The target was a DDE family transposase from Methylobacteriaceae, possibly a single domain of it: MDAPAYQHPAAVEIIRDKRGVIVSRVEAQYHTKRTVARDARGLLVGQYDHRADVTRDTRGIVVGTGNLLPALVLPR

The starting binder was an 84-residue minibinder: DKNMTIPERIEYLDKELDKIQAFIDRTDPGSKKGLKAQKINVAFLDLATLLDREHAAGNAEAVEALVERLESLVRQFQRVVAAN

A model of the two together, with the target as the first chain:
């Protein structure tokens, strides 16, 4: 079996609003076993820790269990 | 501690990130130590993104430089923890 985290550098996910405008890029971070979300300007928004199954905000503070990155990057 | 390979150093750094984030979890987010750890966490994740890109590109010199920068962040974190 290939190294899944490494094989998923191509697992970049583009999140768009209803008008199709890119609001976030979400990508696997191979060496830290995290998925990292950045806004359209490239600024860190948060991370999902695959081992702990928690989402953390920009500061590294847990905001909830599971992958909540879409909630951090989409308008309320 | 003389001749760790780059993969070994990266594995060390992965474990140290877990410690940084565990420290954030157990520390008042508004405290001086909490705020410093939060800034180190952001810098660490930014450098780790660059590390992934340079590693995938095969840029061995850039990879080593980024590993050194990440190790420097770990030392900063250790000083945050040790401060009274």
């Amino acid at each position: 079996m290939d190294a899944p985290a490494y094989q998923h550098p191509a697992a970049v996910e583009i999140i768009r609003d209803k008008r199709g405008v890119i609001v976030s890029r979400v990508e696997a971070q191979y060496h830290t076993k995290r998925t990292v979300a950045r806004d359209a300007r490239g600024l860190l928004v948060g991370q999902y820790d695959h081992r702990a199954d928690v989402t953390r905000d920009t500061r590294g503070i847990v905001v909830g269990t599971g992958n909540l990155l879409p909630a951090l990057v989409l308008p309320r | 501690d003389k001749n760790m390979t780059i993969p070994e150093r990266i594995e060390y750094l992965d474990k140290e990130l877990d410690k940084i984030q565990a420290f954030i979890d157990r520390t008042d987010p508004g405290s001086k130590k909490g705020l410093k750890a939060q800034k180190i966490n952001v810098a660490f994740l930014d450098l780790a993104t660059l590390l992934d890109r340079e590693h995938a590109a095969g840029n061995a010199e850039a990879v080593e430089a980024l590993v050194e920068r990440l190790e420097s962040l770990v030392r900063q974190f250790q000083r945050v923890v040790a401060a009274n």

The site comprised strands and loops rich in arginine (target R34, R38, R51, R56 and R59) and a short helical segment, target Y30 to T32. On binder helix 1, D14, D18 and D25 formed salt bridges with this basic surface. Binder helix 2 ran from target R59 and L44 past R38 and Q29 to Y30 and H31. All structures and binding outcomes described here came from computation, not experiment. Each design was compared with the parent sequence, the best one at that point.

Design 1 carried the helix 1 replacements I10→L and D25→R, and ranked far worse. In the parent sequence, I10 lay against target H31 and D25 formed a salt bridge with target R56. The variant could not be placed reliably, but an arginine facing R56 would plausibly turn attraction into repulsion.

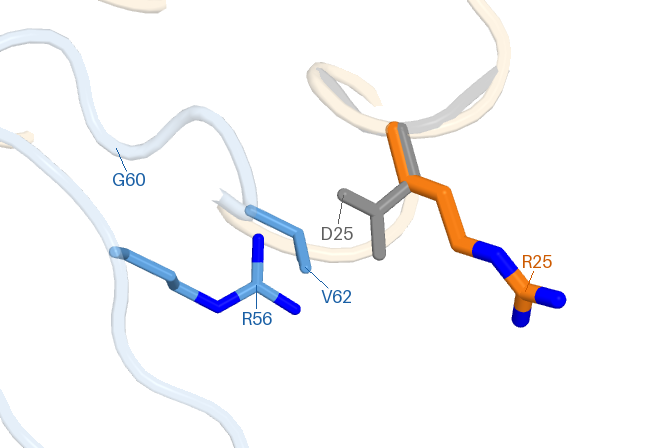
D25→R laid onto the earlier pose near target R56, G60 and V62, with the old side chain gray, the new one orange and target residues blue. In every panel, a dashed line is a polar contact in that particular model; the text follows the consensus of the predictions, so the two can differ.

Design 2 combined V42→F and T49→K on helix 2, and predicted affinity fell sharply. V42 had rested on target L44, while T49 had hydrogen-bonded to target Q29 and R38. No dependable binding geometry emerged, so charge repulsion from R38 and crowding at L44 remained conjectures.

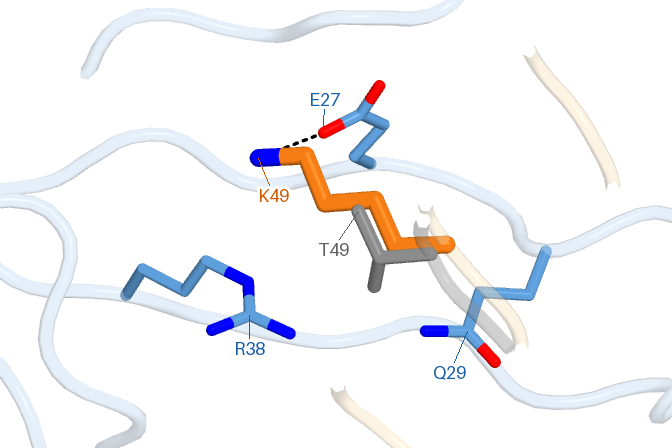
T49→K with target E27, Q29 and R38.

With L17→Q and D18→W on helix 1, design 3 underperformed in silico. The replacements removed a leucine that packed against target T32 and R34 and an aspartate that paired with target R34 and R51. The new pose was uncertain, though losing both nonpolar packing and charge pairing was a likely cost.

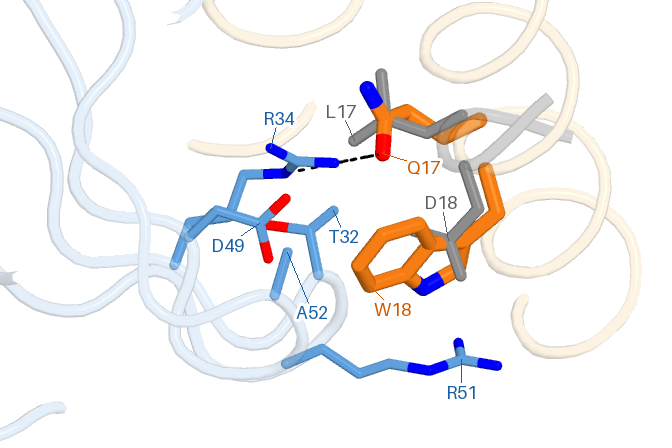
D18→W and L17→Q with target T32, R34, D49 and R51.

Design 4 introduced L45→T and D52→M on helix 2 and ranked about the same. T45 kept contact with target L44 and reached V36, but lost a backbone hydrogen bond to target Q29. M52 lay against target A10, E27, Q29 and Y30, giving up the aspartate's hydrogen bonds to Y30 and H31. Other contacts shifted too, including a new salt bridge from binder D14 to target R34. Gains and losses may have cancelled, and the parent sequence was retained.

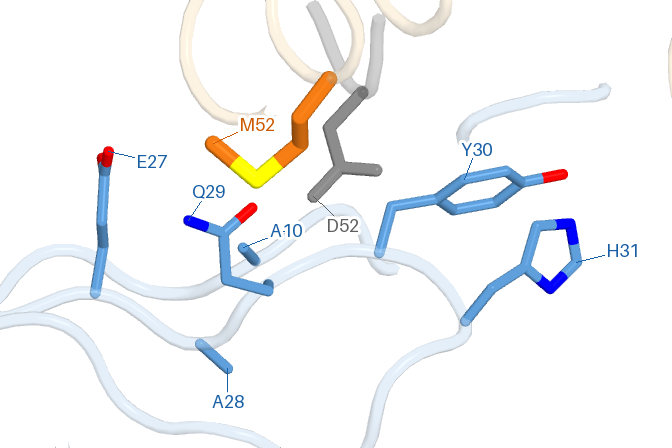
D52→M with target A10, E27, Q29, Y30 and H31.

In design 5, L17→D and H55→D had a negative predicted effect. L17 had covered target T32 and R34, and H55 on helix 2 had touched target H31. The variant's placement was unresolved, but short, charged aspartates were probably poor substitutes for that packing.

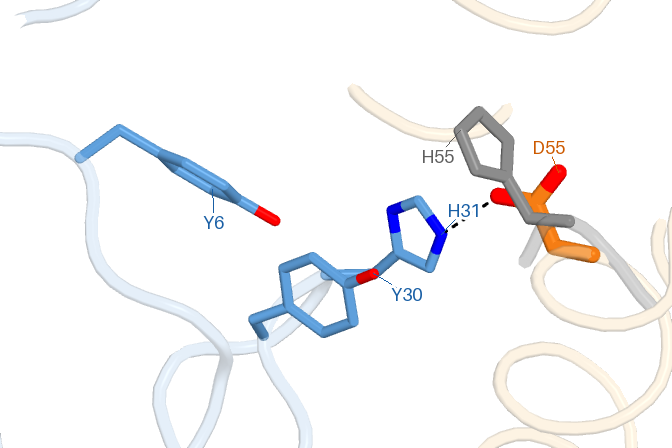
H55→D with target Y6, Y30 and H31.

Design 6 paired I10→L with A48→S and ranked better. L10 packed against target H31 as isoleucine had. On helix 2, A48 had rested on target Q29, whereas serine hydrogen-bonded to target H31. Binder H55 lost its contact with H31, and D52 its bond to that residue's backbone. The added hydroxyl was a plausible source of the gain, although neither replacement was tested alone. Both entered the parent sequence.

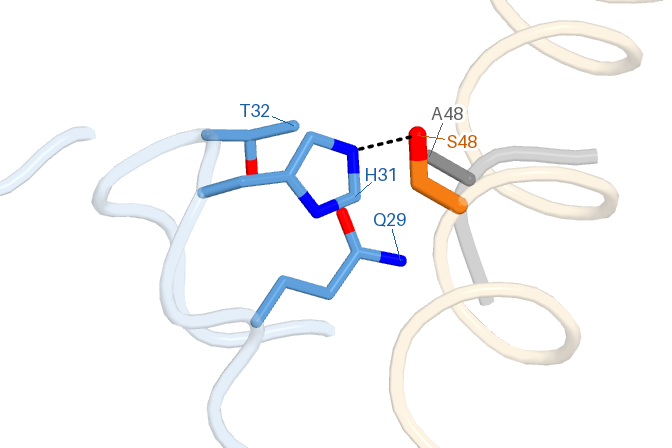
A48→S with target Q29, H31 and T32.

Design 7 made the replacements D18→S and L45→Y, and the modelled interaction got weaker. S18 offered a hydrogen bond to target R34 in place of salt bridges to R34 and R51. The larger Y45 reached target V36, L44 and Q47 and hydrogen-bonded to R34, while its backbone bond moved from target Q29 to R38. These additions may not have made up for the lost charge.

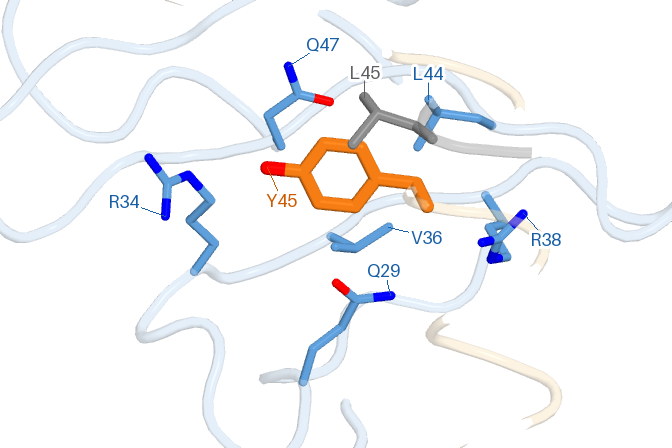
L45→Y with target Q29, R34, V36, R38, L44 and Q47.

Carrying V42→H and T49→S, design 8 outperformed the parent sequence in silico. H42 stayed on target L44 without the valine's contact with T58, and S49 preserved the hydrogen bonds to target Q29 and R38. The contacts did not explain the improvement. Both replacements were carried forward.

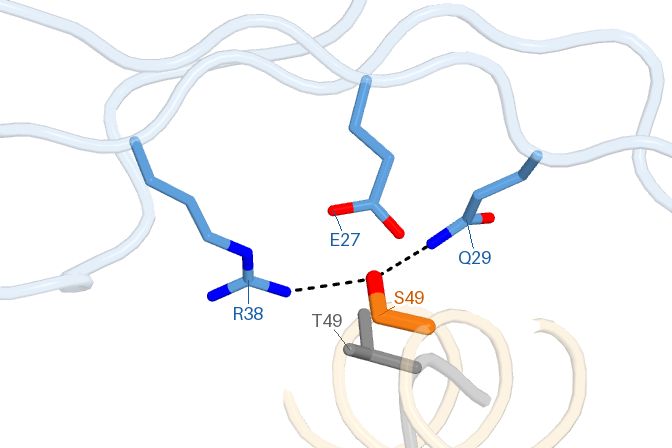
T49→S with target E27, Q29 and R38.

For design 9, with H42→M and D52→H, the predicted effect was strongly negative. M42 left target L44 and only grazed T58 and R59. H52 still lay against target Y30, but lost the hydrogen bond to its backbone and the packing against target Q29. Either loss could have contributed, and a new bond from binder N41 to the backbone of target T58 apparently did not compensate.

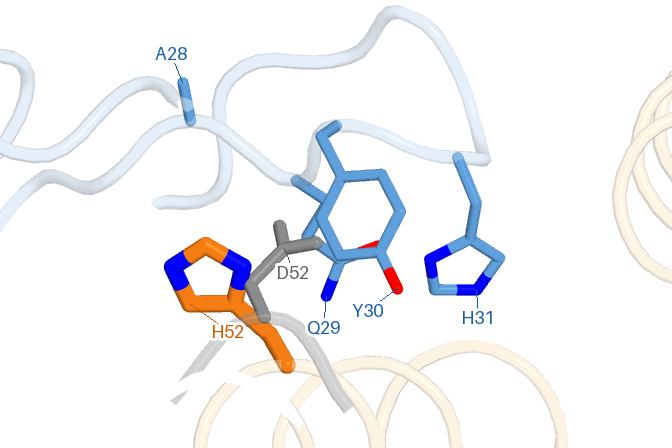
D52→H with target A28, Q29, Y30 and H31.

Design 10 applied the reversions S48→A and S49→T and ranked far worse. A48 lost the hydrogen bond to target H31, while T49 kept those to target Q29 and R38. Binder D52 and H55 regained contacts with target H31, but binder Q21 lost its hydrogen bonds to target R34 and Q47. This suggested that one or both serines helped seat the helices as a pair.

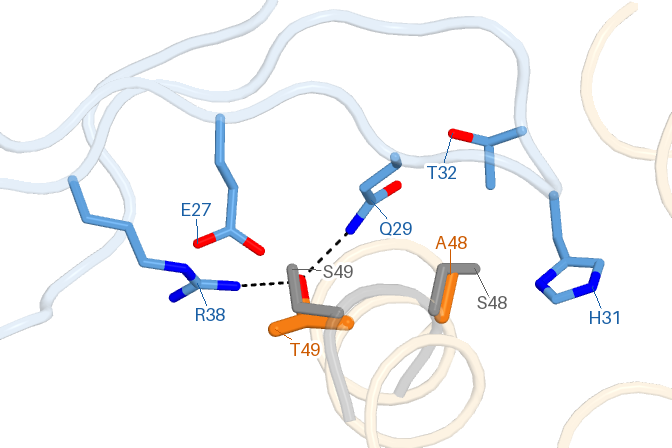
S49→T and S48→A with target E27, Q29, H31, T32 and R38.

Design 11 placed F44→V and R53→G on helix 2, and predicted affinity fell. F44 had only brushed target H31 and T32, and R53 had sat near the like-charged target R38. Neither new residue held a consistent contact. Despite new hydrogen bonds to the target backbone elsewhere, binder L17 came away from target T32 and R34. A smaller residue at 44 and a flexible glycine may have loosened the helical scaffold.

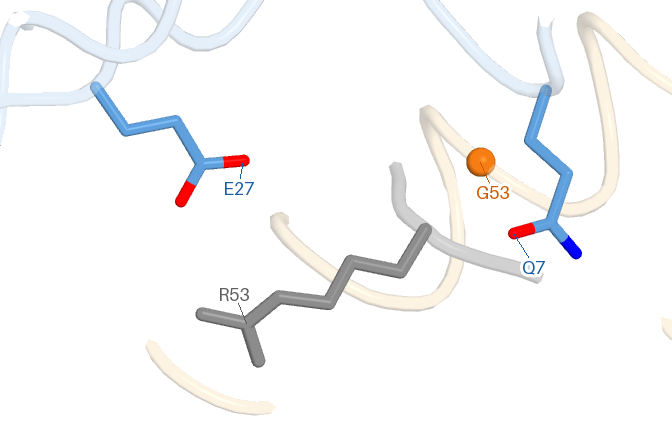
R53→G with target Q7 and E27.

With D25→N on helix 1 and N41→G on helix 2, design 12 gave a weaker modelled interaction. Neutral N25 bonded to the backbone of target V62 instead of pairing with R56. G41 gave up marginal contacts around target Q47 and T58 to G60, and binder Q21 lost its bond to target R34. As in design 1, removing the acid at 25 was a plausible cost, though glycine could also have destabilized the helix.

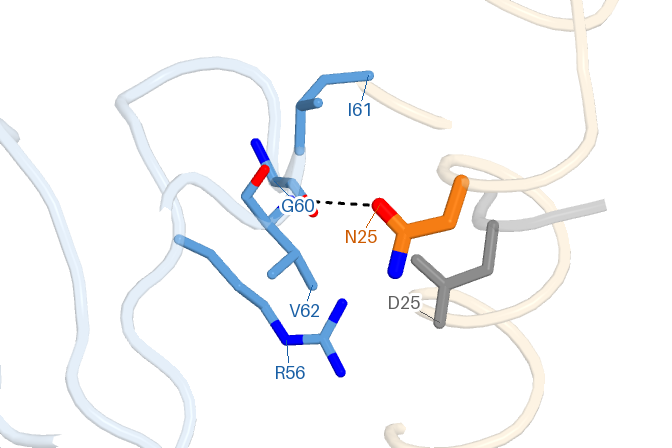
D25→N with target R56, G60, I61 and V62.

Design 13, containing Q21→D and L45→R, underperformed by a wide margin in silico. D21 exchanged hydrogen bonds to target R34 and Q47 for salt bridges to R34 and R56, but approached the acidic target D49. R45 hydrogen-bonded to target Q47 while bringing positive charge close to R34. Repulsion at either position may have outweighed the new attractions.

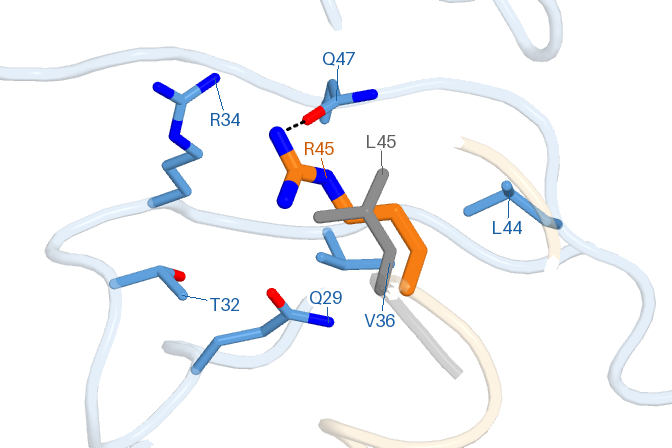
L45→R with target Q29, R34, L44 and Q47.

In design 14, D14→A and L45→F left predicted affinity essentially unchanged. A14 surrendered packing against target T32 and a salt bridge with R51. F45 spread over target R34, V36 and Q47 but lost the backbone bond to Q29. Binder F44 gained contact with target T32, and binder D52 lost its bond to the backbone of target Y30. Added aromatic packing may have balanced the polar losses, and neither replacement was kept.

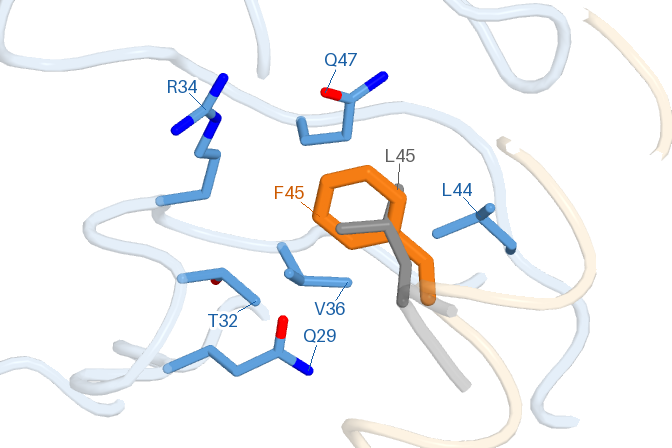
L45→F with target Q29, R34, V36 and Q47.

Design 15 combined N41→F with H42→V, and the modelled interaction became much weaker. F41 packed against target Q47 and G60, which asparagine had only skimmed, and V42 remained on target L44. These contacts did not account for so large a decline.

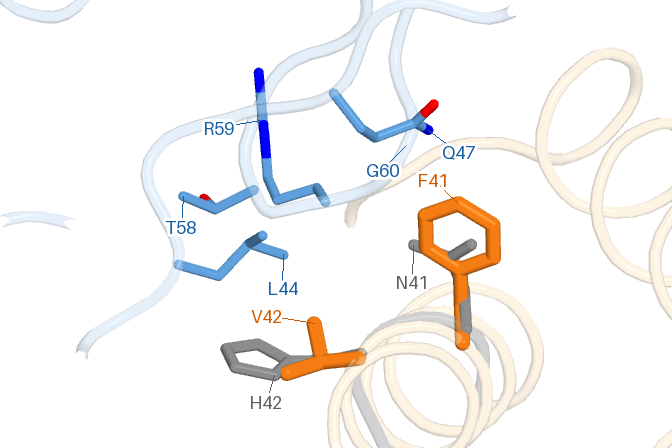
N41→F and H42→V with target L44, Q47, T58, R59 and G60.

Design 16 introduced D14→W and D52→E, and predicted affinity rose. W14 traded the salt bridge with target R51 for packing across T32, K33 and R51, whose long basic side chains can lie along an indole ring. E52 kept the aspartate's contacts with target Q29 and Y30 and added hydrogen bonds to the backbone and side chain of target H31, presumably through its longer reach. Either replacement could have driven the gain, and both were kept.

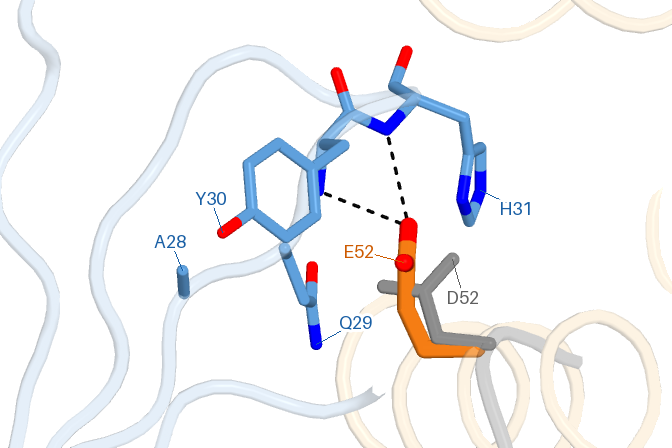
D52→E with target A28, Q29, Y30 and H31.

Design 16 was the best overall and ranked far better than the start, carrying I10→L, D14→W, V42→H, A48→S, T49→S and D52→E. Its interface was predicted with confidence.

The final sequence was: DKNMTIPERLEYLWKELDKIQAFIDRTDPGSKKGLKAQKINHAFLDLSSLLEREHAAGNAEAVEALVERLESLVRQFQRVVAAN

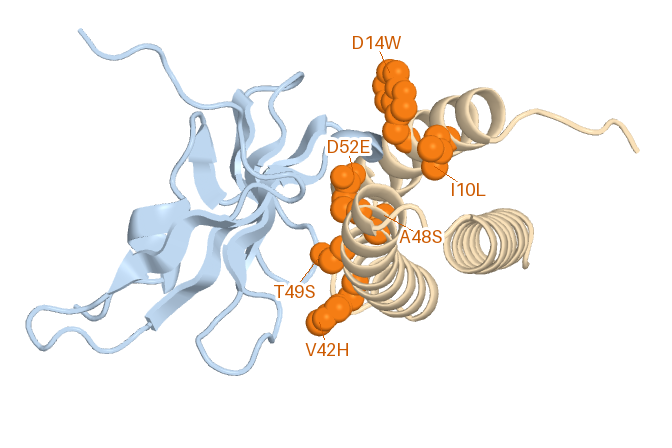
The final complex, with the target pale blue, the binder pale orange and side chains that differ from the start as orange spheres.

On binder helix 1, the predictions favored acids at 18 and 25 facing target R34, R51 and R56, with a neutral hydrogen-bonding glutamine at 21 between them. Packing came from leucines at 10 and 17, against target H31, T32 and R34, and from tryptophan at 14, where an acid appeared dispensable.

On helix 2, they favored small hydroxyl side chains at 48 and 49 for target Q29, H31 and R38, and glutamate at 52 for the backbone of target Y30 and H31. Binder H42 covered target L44, and binder D46, never varied, paired with target R38. Leucine remained at 45, although threonine and phenylalanine appeared in designs of similar rank. The predictions disfavored designs that put positive charge near the target's arginines, an acid at binder 21, polar residues at 17 or glycine in helix 2. Because all replacements were made in pairs, these preferences for individual positions remained inferences.